# Designing an antibody against a phage tail assembly chaperone

The target is a phage tail assembly chaperone (TAC) from Bacillota, or possibly one domain of it. Its binding site spans helices and a connecting loop, mixing polar, charged and hydrophobic side chains.

Target sequence: MRYTEFKVGDNEYKLRLAANEMVNIEKKIGANILDIFMKEGQIPTMEELLMVLHGSLQKFQHNITLADTYDIYDEYVDDGGTFEDLIEVIIDVFEVSGFFKKEDLEEGKKKLEESQKKKSK

Starting antibody Fv: VH: QVQLVQSGAEVKKPGASVKVSCKAFGYTFTDYDIHWVRQAPGQGLEWVGWIDPENGKTKYAQKFQGRVTMTRDTSISTAYMELSRLRSDDTAVYYCARRNYGDSYGSFDVWGQGTMVTVSS VL: DIQMTQSPSSVSASVGDRVTIACRASQDLYGELNWYQQRPGKAPQLLIYAASNLHSGVPSRFSGSGSGTDFTLTINSLQPEDFATYYCQQFFRNPLTFGGGTKLEIK

Here is the predicted structure of the unmutated complex.
Amino acid sequence: MRYTEFKVGDNEYKLRLAANEMVNIEKKIGANILDIFMKEGQIPTMEELLMVLHGSLQKFQHNITLADTYDIYDEYVDDGGTFEDLIEVIIDVFEVSGFFKKEDLEEGKKKLEESQKKKSK
Amino acid sequence: QVQLVQSGAEVKKPGASVKVSCKAFGYTFTDYDIHWVRQAPGQGLEWVGWIDPENGKTKYAQKFQGRVTMTRDTSISTAYMELSRLRSDDTAVYYCARRNYGDSYGSFDVWGQGTMVTVSS
Amino acid sequence: DIQMTQSPSSVSASVGDRVTIACRASQDLYGELNWYQQRPGKAPQLLIYAASNLHSGVPSRFSGSGSGTDFTLTINSLQPEDFATYYCQQFFRNPLTFGGGTKLEIK
């Protein structure tokens, strides 16, 4: 089964965001989650980030509460992790969860790079 | 068709123990945490703890720590709650409830019918 | 532990009335609040999850609102079958805790 590995302290978590968890998070926030994390010029709030992390923990660690998730974040920071690092972890979770293909993201980057070359010439 | 069926009423003396069973029907028992909630006559609801039937992990409210033991038998899809050193103020209806991970995430969407435990001197 | 305070503790109302029930948490729940209905002699039943979402099969006259520490259950056009006790419950942090309940009596 596909998942993202997420090590915090002595714990190794498996992250997978099920479709029902995505729906539940979007109902709570009232917005499209992929837009919040992946749309250029947008940065998730701490609350949005940690709701998604919490939902991503449920598939394999379903007894972890949202409060526990806040503690996990603090431990992640103690390990040297950052808010920005965690966003990249969550983007990988979206890919392994089937919300987009990695090759589509790389193709978009390639198109942008080609556009930048055209402009400079 | 999804239901939780609990064992029958119990009458106990102070100092005894009681073990209440909760049998799951209509779903994969190991996929959902079982919570125990009690209600003294004419009173509100009080959370006792939960068990993860997949691995046997438990969490208890501090008030019950050292007196409650939650177990399960996955071969018969049954959870158990045992409360020892009973006192008269343990007189209550004891409910098992399933924690939902679906569209009603984080809620108790299925409850057992309740088991009355009466502790009288 | 998170203290949950419900008000009023009881209310008497007529069929067709609009009733509101308040629930206050001692700390921010981040929307992790549920509402249950318990009819006399029965197990509780889920009404509202995550503050504002109706559980499947719950009549649309029920609604939930609120955020942070303050939450409200509303019953529009009260029906005779709504005679019950209502509990809020936080799922943000262990130990999970319930409000003290609000008993709704129909005149």

Residues are numbered sequentially along each chain, not by an antibody scheme. All structures and binding effects are computed, not measured.

1. Does glutamine in place of heavy-chain Gly102, with tryptophan in place of light-chain Glu32, make this binder stickier? No, it is predicted to be less sticky. Gln102 keeps the backbone hydrogen bond to target Asn24. Trp32 rests against target Lys28, Met51, His54 and Leu66 but gives up the salt bridge to Lys28, while heavy-chain Tyr105 loses target His54. The added packing may not repay these losses.

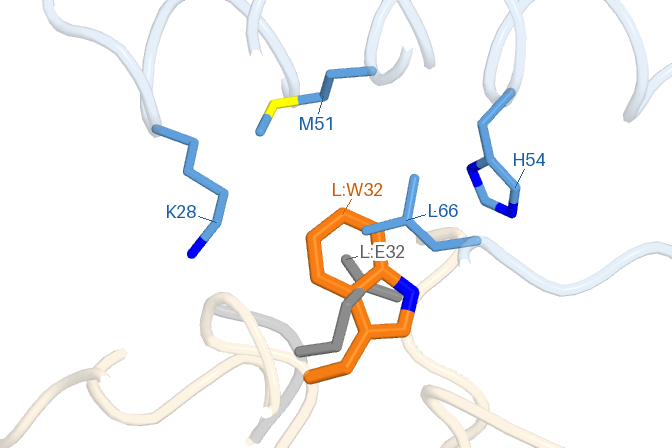
Tryptophan in place of light-chain Glu32, with the old side chain gray, the new one orange, and target Lys28, Met51, His54 and Leu66 blue. Each close-up shows one of several predicted models, with close polar atoms joined by dashes; the discussion ignores those that don't recur across predictions.

2. What happens to affinity with arginine and threonine in place of heavy-chain Lys57 and Arg99, plus tyrosine and histidine in place of light-chain Ala50 and Phe92? Predicted affinity falls sharply. Previously, Arg99 hydrogen-bonds to target Gln58 and His62, and Phe92 lies against target Leu66 and Ala67. Threonine is shorter and histidine more polar, but without a reliable model of the complex, either explanation is tentative.

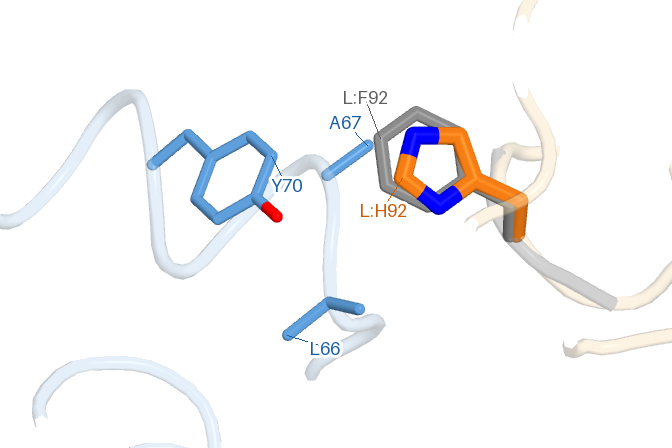
Histidine in place of light-chain Phe92, beside target Leu66, Ala67 and Tyr70.

3. Is glutamate in place of heavy-chain Lys57, with arginine in place of light-chain Phe92, likely to make the binder stickier? No, it is predicted to be far less sticky. Lys57 only grazes target Asn63, so suspicion falls on the charge introduced beside hydrophobic target Leu66 and Ala67. The new contacts cannot be modelled reliably.

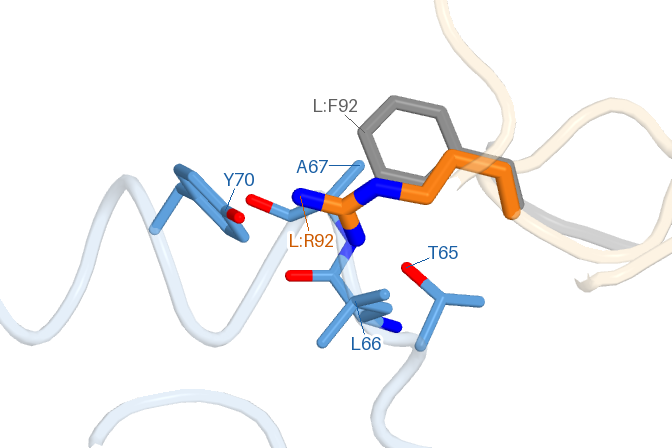
Arginine in place of light-chain Phe92, overlaid on the earlier pose, with target Thr65, Leu66, Ala67 and Tyr70.

4. Do leucines in place of heavy-chain Glu54 and light-chain Tyr30 and Phe92, plus glutamine in place of light-chain Tyr49, make the binder stickier? No, far less sticky in the prediction. Three aromatic side chains go at once, including Tyr49, which hydrogen-bonds to target Lys27. No convincing complex emerges to show which loss matters.

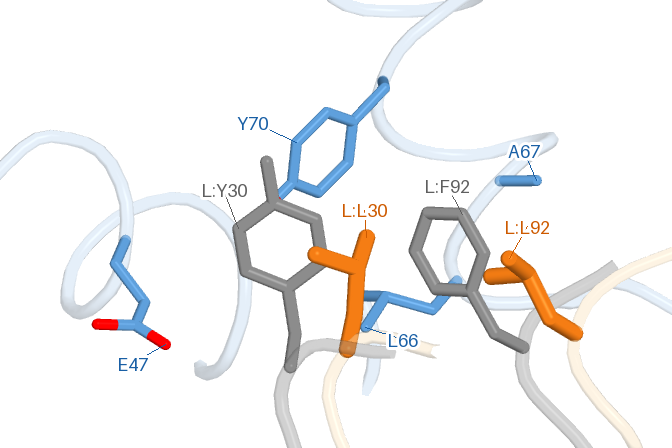
Leucines in place of light-chain Tyr30 and Phe92, with target Glu47, Leu66, Ala67 and Tyr70.

5. What does glutamate in place of heavy-chain Asp103, with asparagine in place of light-chain Glu32, do to affinity? It greatly lowers the computed affinity. Asp103 hardly meets the target, whereas Glu32 pairs with target Lys28. Neutral asparagine cannot form that salt bridge, a plausible cause, though the bound arrangement is uncertain.

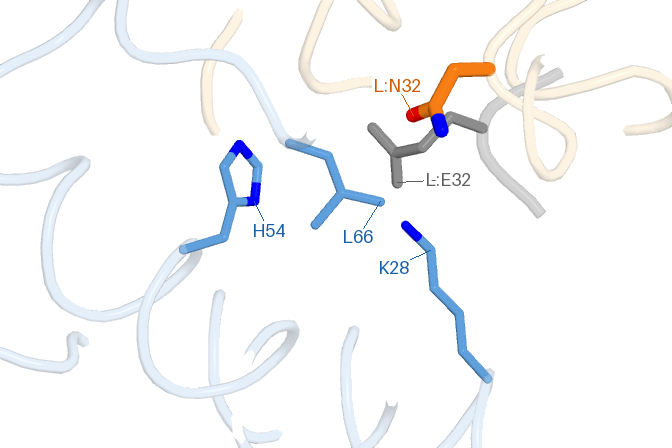
Asparagine in place of light-chain Glu32, near target Lys28, His54 and Leu66.

6. Are methionines in place of heavy-chain Arg99 and light-chain Phe92, with prolines in place of heavy-chain Tyr101 and light-chain Arg93, likely to add stickiness? No, much weaker binding is expected. Arg99 and Tyr101 both hydrogen-bond to target His62, a role their replacements suit poorly. Prolines might also bend the loops, but there is no trustworthy structure to check.

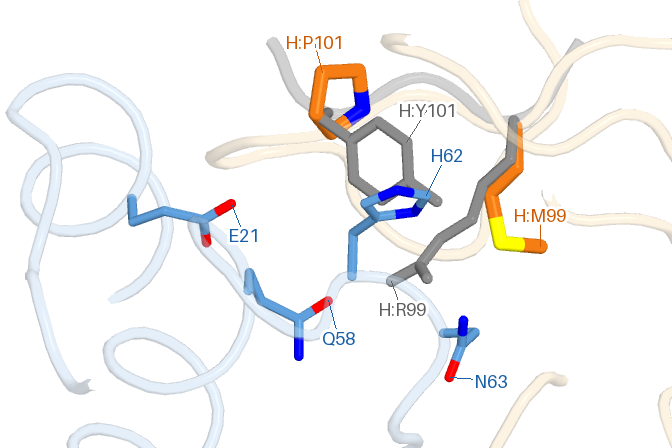
Proline and methionine in place of heavy-chain Tyr101 and Arg99, overlaid on the earlier pose, with target Gln58, His62 and Asn63.

7. Does glutamine in place of heavy-chain Trp50, with tryptophan in place of light-chain Phe92, make the binder stickier? No, it is modelled as far less sticky. Target Asn63 loses the broad ring it rests against, and a larger ring at light-chain 92 may crowd target Leu66 and Ala67. Both explanations are guesses, since the binder's placement is unresolved.

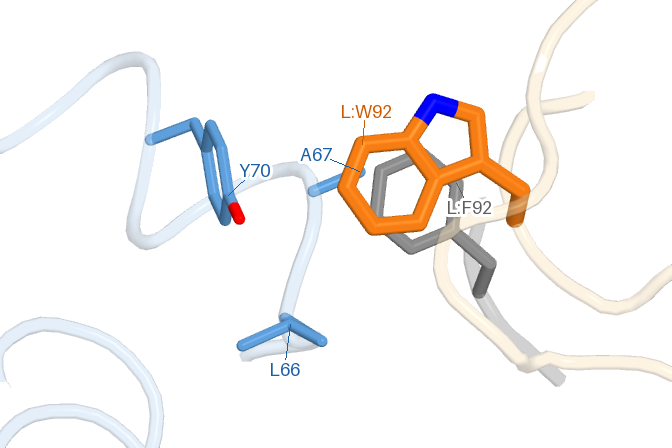
Tryptophan in place of light-chain Phe92, beside target Leu66, Ala67 and Tyr70.

8. Are leucine and tyrosine in place of light-chain Tyr30 and Phe91 likely to make the binder stickier? Yes, it is predicted to be stickier, and both mutations carry forward into the best design so far. Leu30 keeps the packing against target Glu47, Leu66 and Tyr70, suggesting that this patch needs no ring. Tyr91 merely brushes target Lys28 and Thr65, and heavy-chain Arg99 loses its hydrogen bonds, so the contacts do not explain the gain.

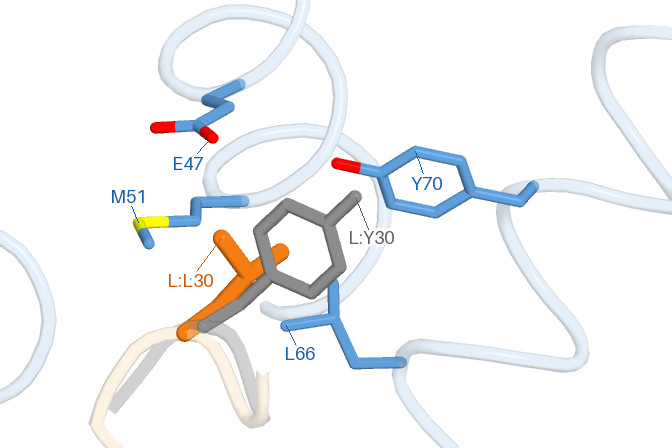
Leucine in place of light-chain Tyr30, with target Glu47, Met51, Leu66 and Tyr70.

9. What happens to affinity with threonine, asparagine and glutamine in place of heavy-chain Trp50, Arg99 and Tyr101, plus tryptophan in place of light-chain Arg93? Predicted affinity drops far below that of the best design so far. Smaller polar groups replace the rings lying against target His62 and Asn63, perhaps leaving that loop unsupported. The modelled complex is too uncertain to confirm this.

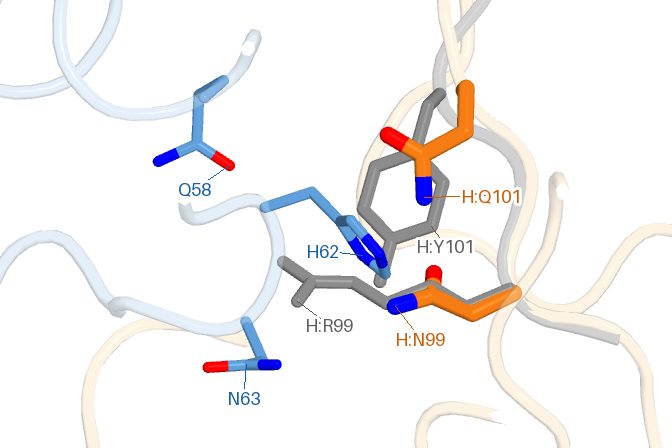
Glutamine and asparagine in place of heavy-chain Tyr101 and Arg99, overlaid on the earlier pose, with target Gln58, His62 and Asn63.

10. Do methionine, phenylalanine and leucine in place of heavy-chain Ile34, Tyr101 and Phe108, plus asparagine in place of light-chain Glu32, make the binder stickier? No, it is computed to be far less sticky, with no dependable pose. As in design 5, the charge facing target Lys28 disappears. Ile34 and Phe108 make no lasting target contact, but changing them could disturb the antibody's own packing.

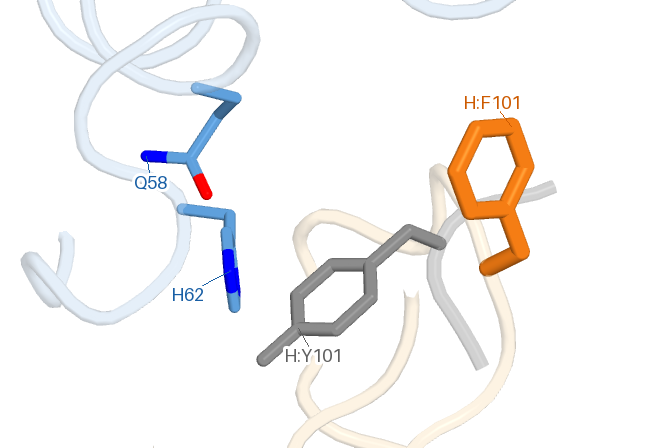
Phenylalanine in place of heavy-chain Tyr101, overlaid on the earlier pose, with target Gln58 and His62.

11. Are asparagine and leucine in place of heavy-chain Asp52 and Tyr101 likely to add stickiness? No, the prediction is a less sticky binder. Asp52 hydrogen-bonds to target His62 and Asn63, while Asn52 only skims His62. Leu101 keeps none of tyrosine's steady contacts with target Asn20 and His62. A looser hold on the histidine probably contributes.

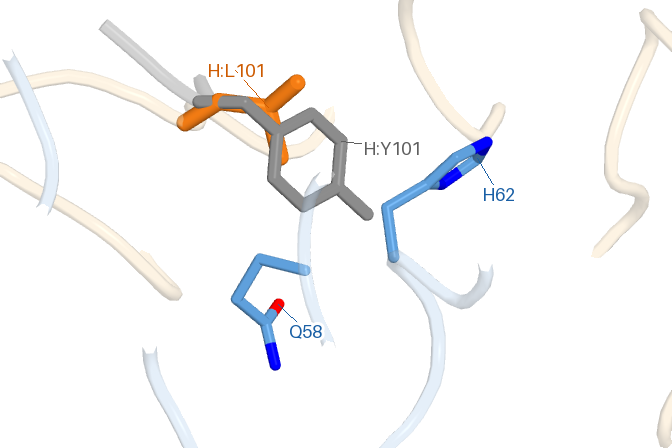
Leucine in place of heavy-chain Tyr101, with target Gln58 and His62.

12. What do methionine, asparagine and phenylalanine in place of heavy-chain Arg99, Gly102 and Tyr105, plus leucine in place of light-chain Tyr91, do to affinity? They lower it steeply in the prediction. Tyr105 hydrogen-bonds to target Gln58, and phenylalanine lacks its hydroxyl. Replacing flexible glycine may also strain the loop, though no reliable structure separates these possibilities.

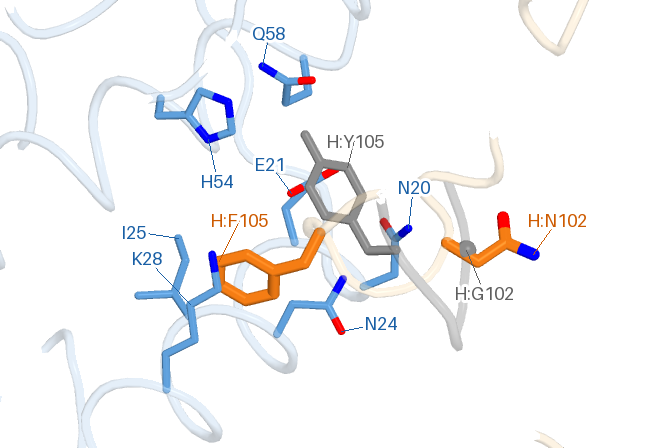
Phenylalanine and asparagine in place of heavy-chain Tyr105 and Gly102, overlaid on the earlier pose, with target Glu21, Asn24, His54 and Gln58.

13. Do histidine and asparagine in place of heavy-chain Asp33 and Trp50 make the binder stickier? No, it is expected to be far less sticky. The mutations remove a carboxylate that hydrogen-bonds to target His62 and the ring against target Asn63. The new geometry is unclear, but the result again suggests that this loop matters.

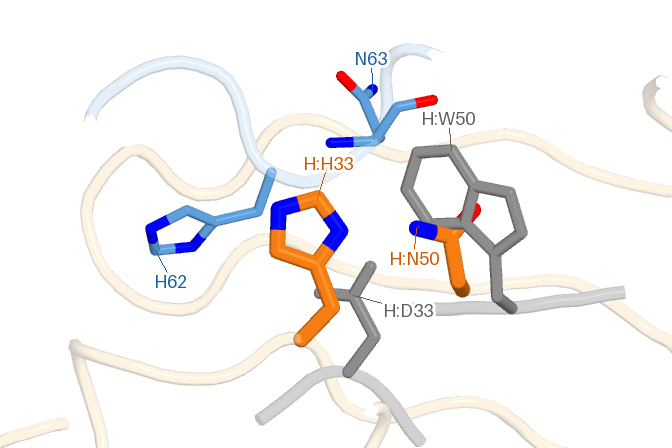
Histidine and asparagine in place of heavy-chain Asp33 and Trp50, beside target His62 and Asn63.

14. Are glutamine and histidine in place of heavy-chain Asp52 and Gly102, with isoleucine and tyrosine in place of light-chain Phe92 and Asn94, likely to add stickiness? No, weaker binding is predicted. Gln52 loses target His62, and the backbone bond from heavy-chain 102 moves from target Asn24 to Asn20. Ile92 makes backbone bonds to target Thr65 and Ala67 but stops packing against Ala67. Tyr94 adds contacts with target Asn63 and Thr65, apparently too little to compensate.

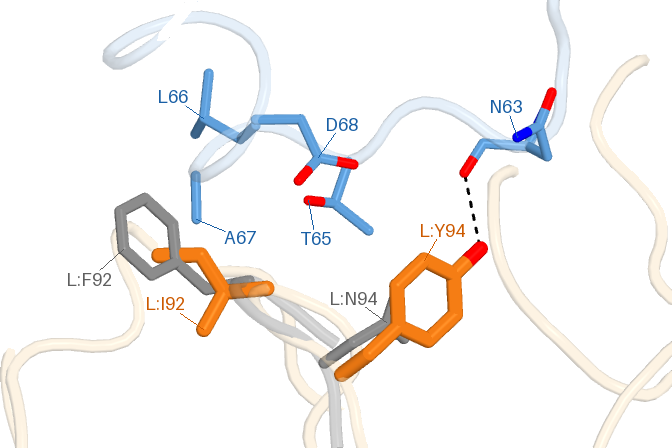
Isoleucine and tyrosine in place of light-chain Phe92 and Asn94, with target Asn63, Thr65, Leu66 and Ala67.

15. What do glutamine and tyrosine in place of light-chain Arg93 and Asn94 do to affinity? They raise predicted affinity, and both join the best design so far. Gln93 lies against target Ala67, just as arginine does. Where Asn94 scarcely reaches target Thr65, the longer Tyr94 packs against it and hydrogen-bonds to the backbone of target Asn63. Light-chain Phe92 regains its backbone bond to Thr65, although heavy-chain Asp52 loses its bond to Asn63. Tyrosine looks the likelier contributor, but it is not tested alone.

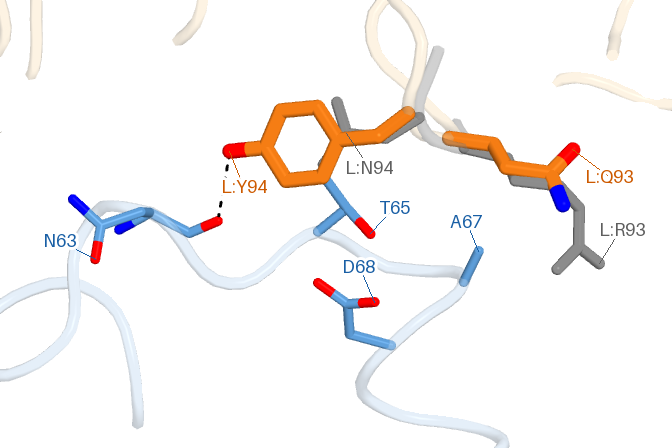
Tyrosine and glutamine in place of light-chain Asn94 and Arg93, with target Asn63, Thr65, Ala67 and Asp68.

16. Do serine, proline and phenylalanine in place of heavy-chain Asn55, Asn100 and Tyr101, plus phenylalanine in place of light-chain Tyr91, make the binder stickier? Yes, stickier in the prediction, and all four are kept. The binder shifts, and Phe101 trades the backbone bond to target Asn20 for packing along target Lys59, Phe60, Gln61 and His62. Phe91 settles against target Thr65. Heavy-chain His35 and Arg99 gain hydrogen bonds to target Asn63, while heavy-chain Tyr105 leaves target His54 and Gln58. Neither Ser55 nor Pro100 steadily touches the target, though proline may shape the loop. Phe101 also appears in design 10, so its value may depend on the accompanying mutations.

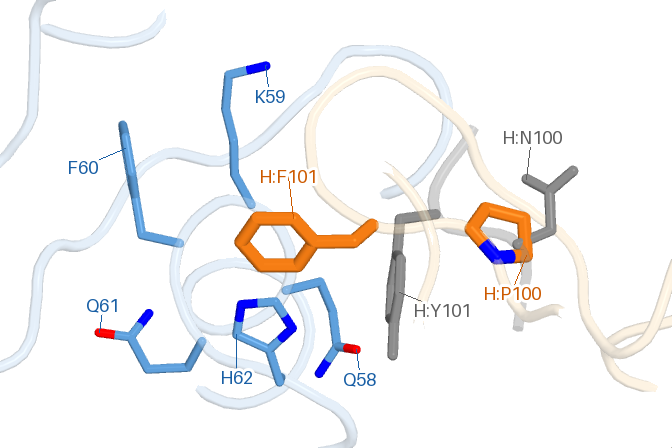
Phenylalanine and proline in place of heavy-chain Tyr101 and Asn100, with the old binder overlaid on the new pose beside target Gln58 through His62.

Design 16 is the best overall, predicted to bind far better than the start and with a confidently modelled interface. It carries heavy-chain Ser55, Pro100 and Phe101 and light-chain Leu30, Gln93 and Tyr94, with light-chain 91 back to its original phenylalanine.

Final sequence: VH: QVQLVQSGAEVKKPGASVKVSCKAFGYTFTDYDIHWVRQAPGQGLEWVGWIDPESGKTKYAQKFQGRVTMTRDTSISTAYMELSRLRSDDTAVYYCARRPFGDSYGSFDVWGQGTMVTVSS VL: DIQMTQSPSSVSASVGDRVTIACRASQDLLGELNWYQQRPGKAPQLLIYAASNLHSGVPSRFSGSGSGTDFTLTINSLQPEDFATYYCQQFFQYPLTFGGGTKLEIK

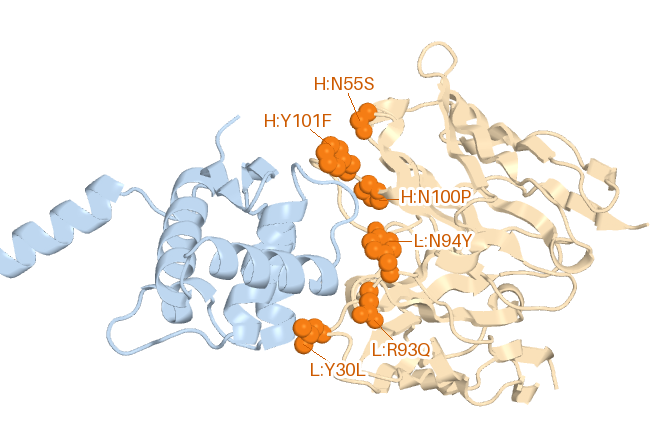
The final complex, with the target pale blue, the binder pale orange and side chains that differ from the start as orange spheres.

Around target His62 and Asn63, the predictions favor hydrogen-bonding side chains flanked by rings: heavy-chain Asp33, His35, Asp52 and Arg99, with Trp50 and an aromatic residue at 101. Along target Thr65 to Ala67, they favor light-chain Phe92 and Tyr94, which combine packing with bonds involving the backbone, plus a hydrophobic side chain such as leucine at light-chain 30. Opposite target Lys28, they favor the negative charge of light-chain Glu32.

The predictions argue against replacing light-chain Glu32 or Phe92, or heavy-chain Trp50, Asp52, Arg99 or Gly102, and against removing the ring at heavy-chain 101. Each of these changes recurs, and only in poorer designs. Because mutations always come in groups, these preferences are inferred from the pattern, and a residue from a poorer design can still suit a different combination.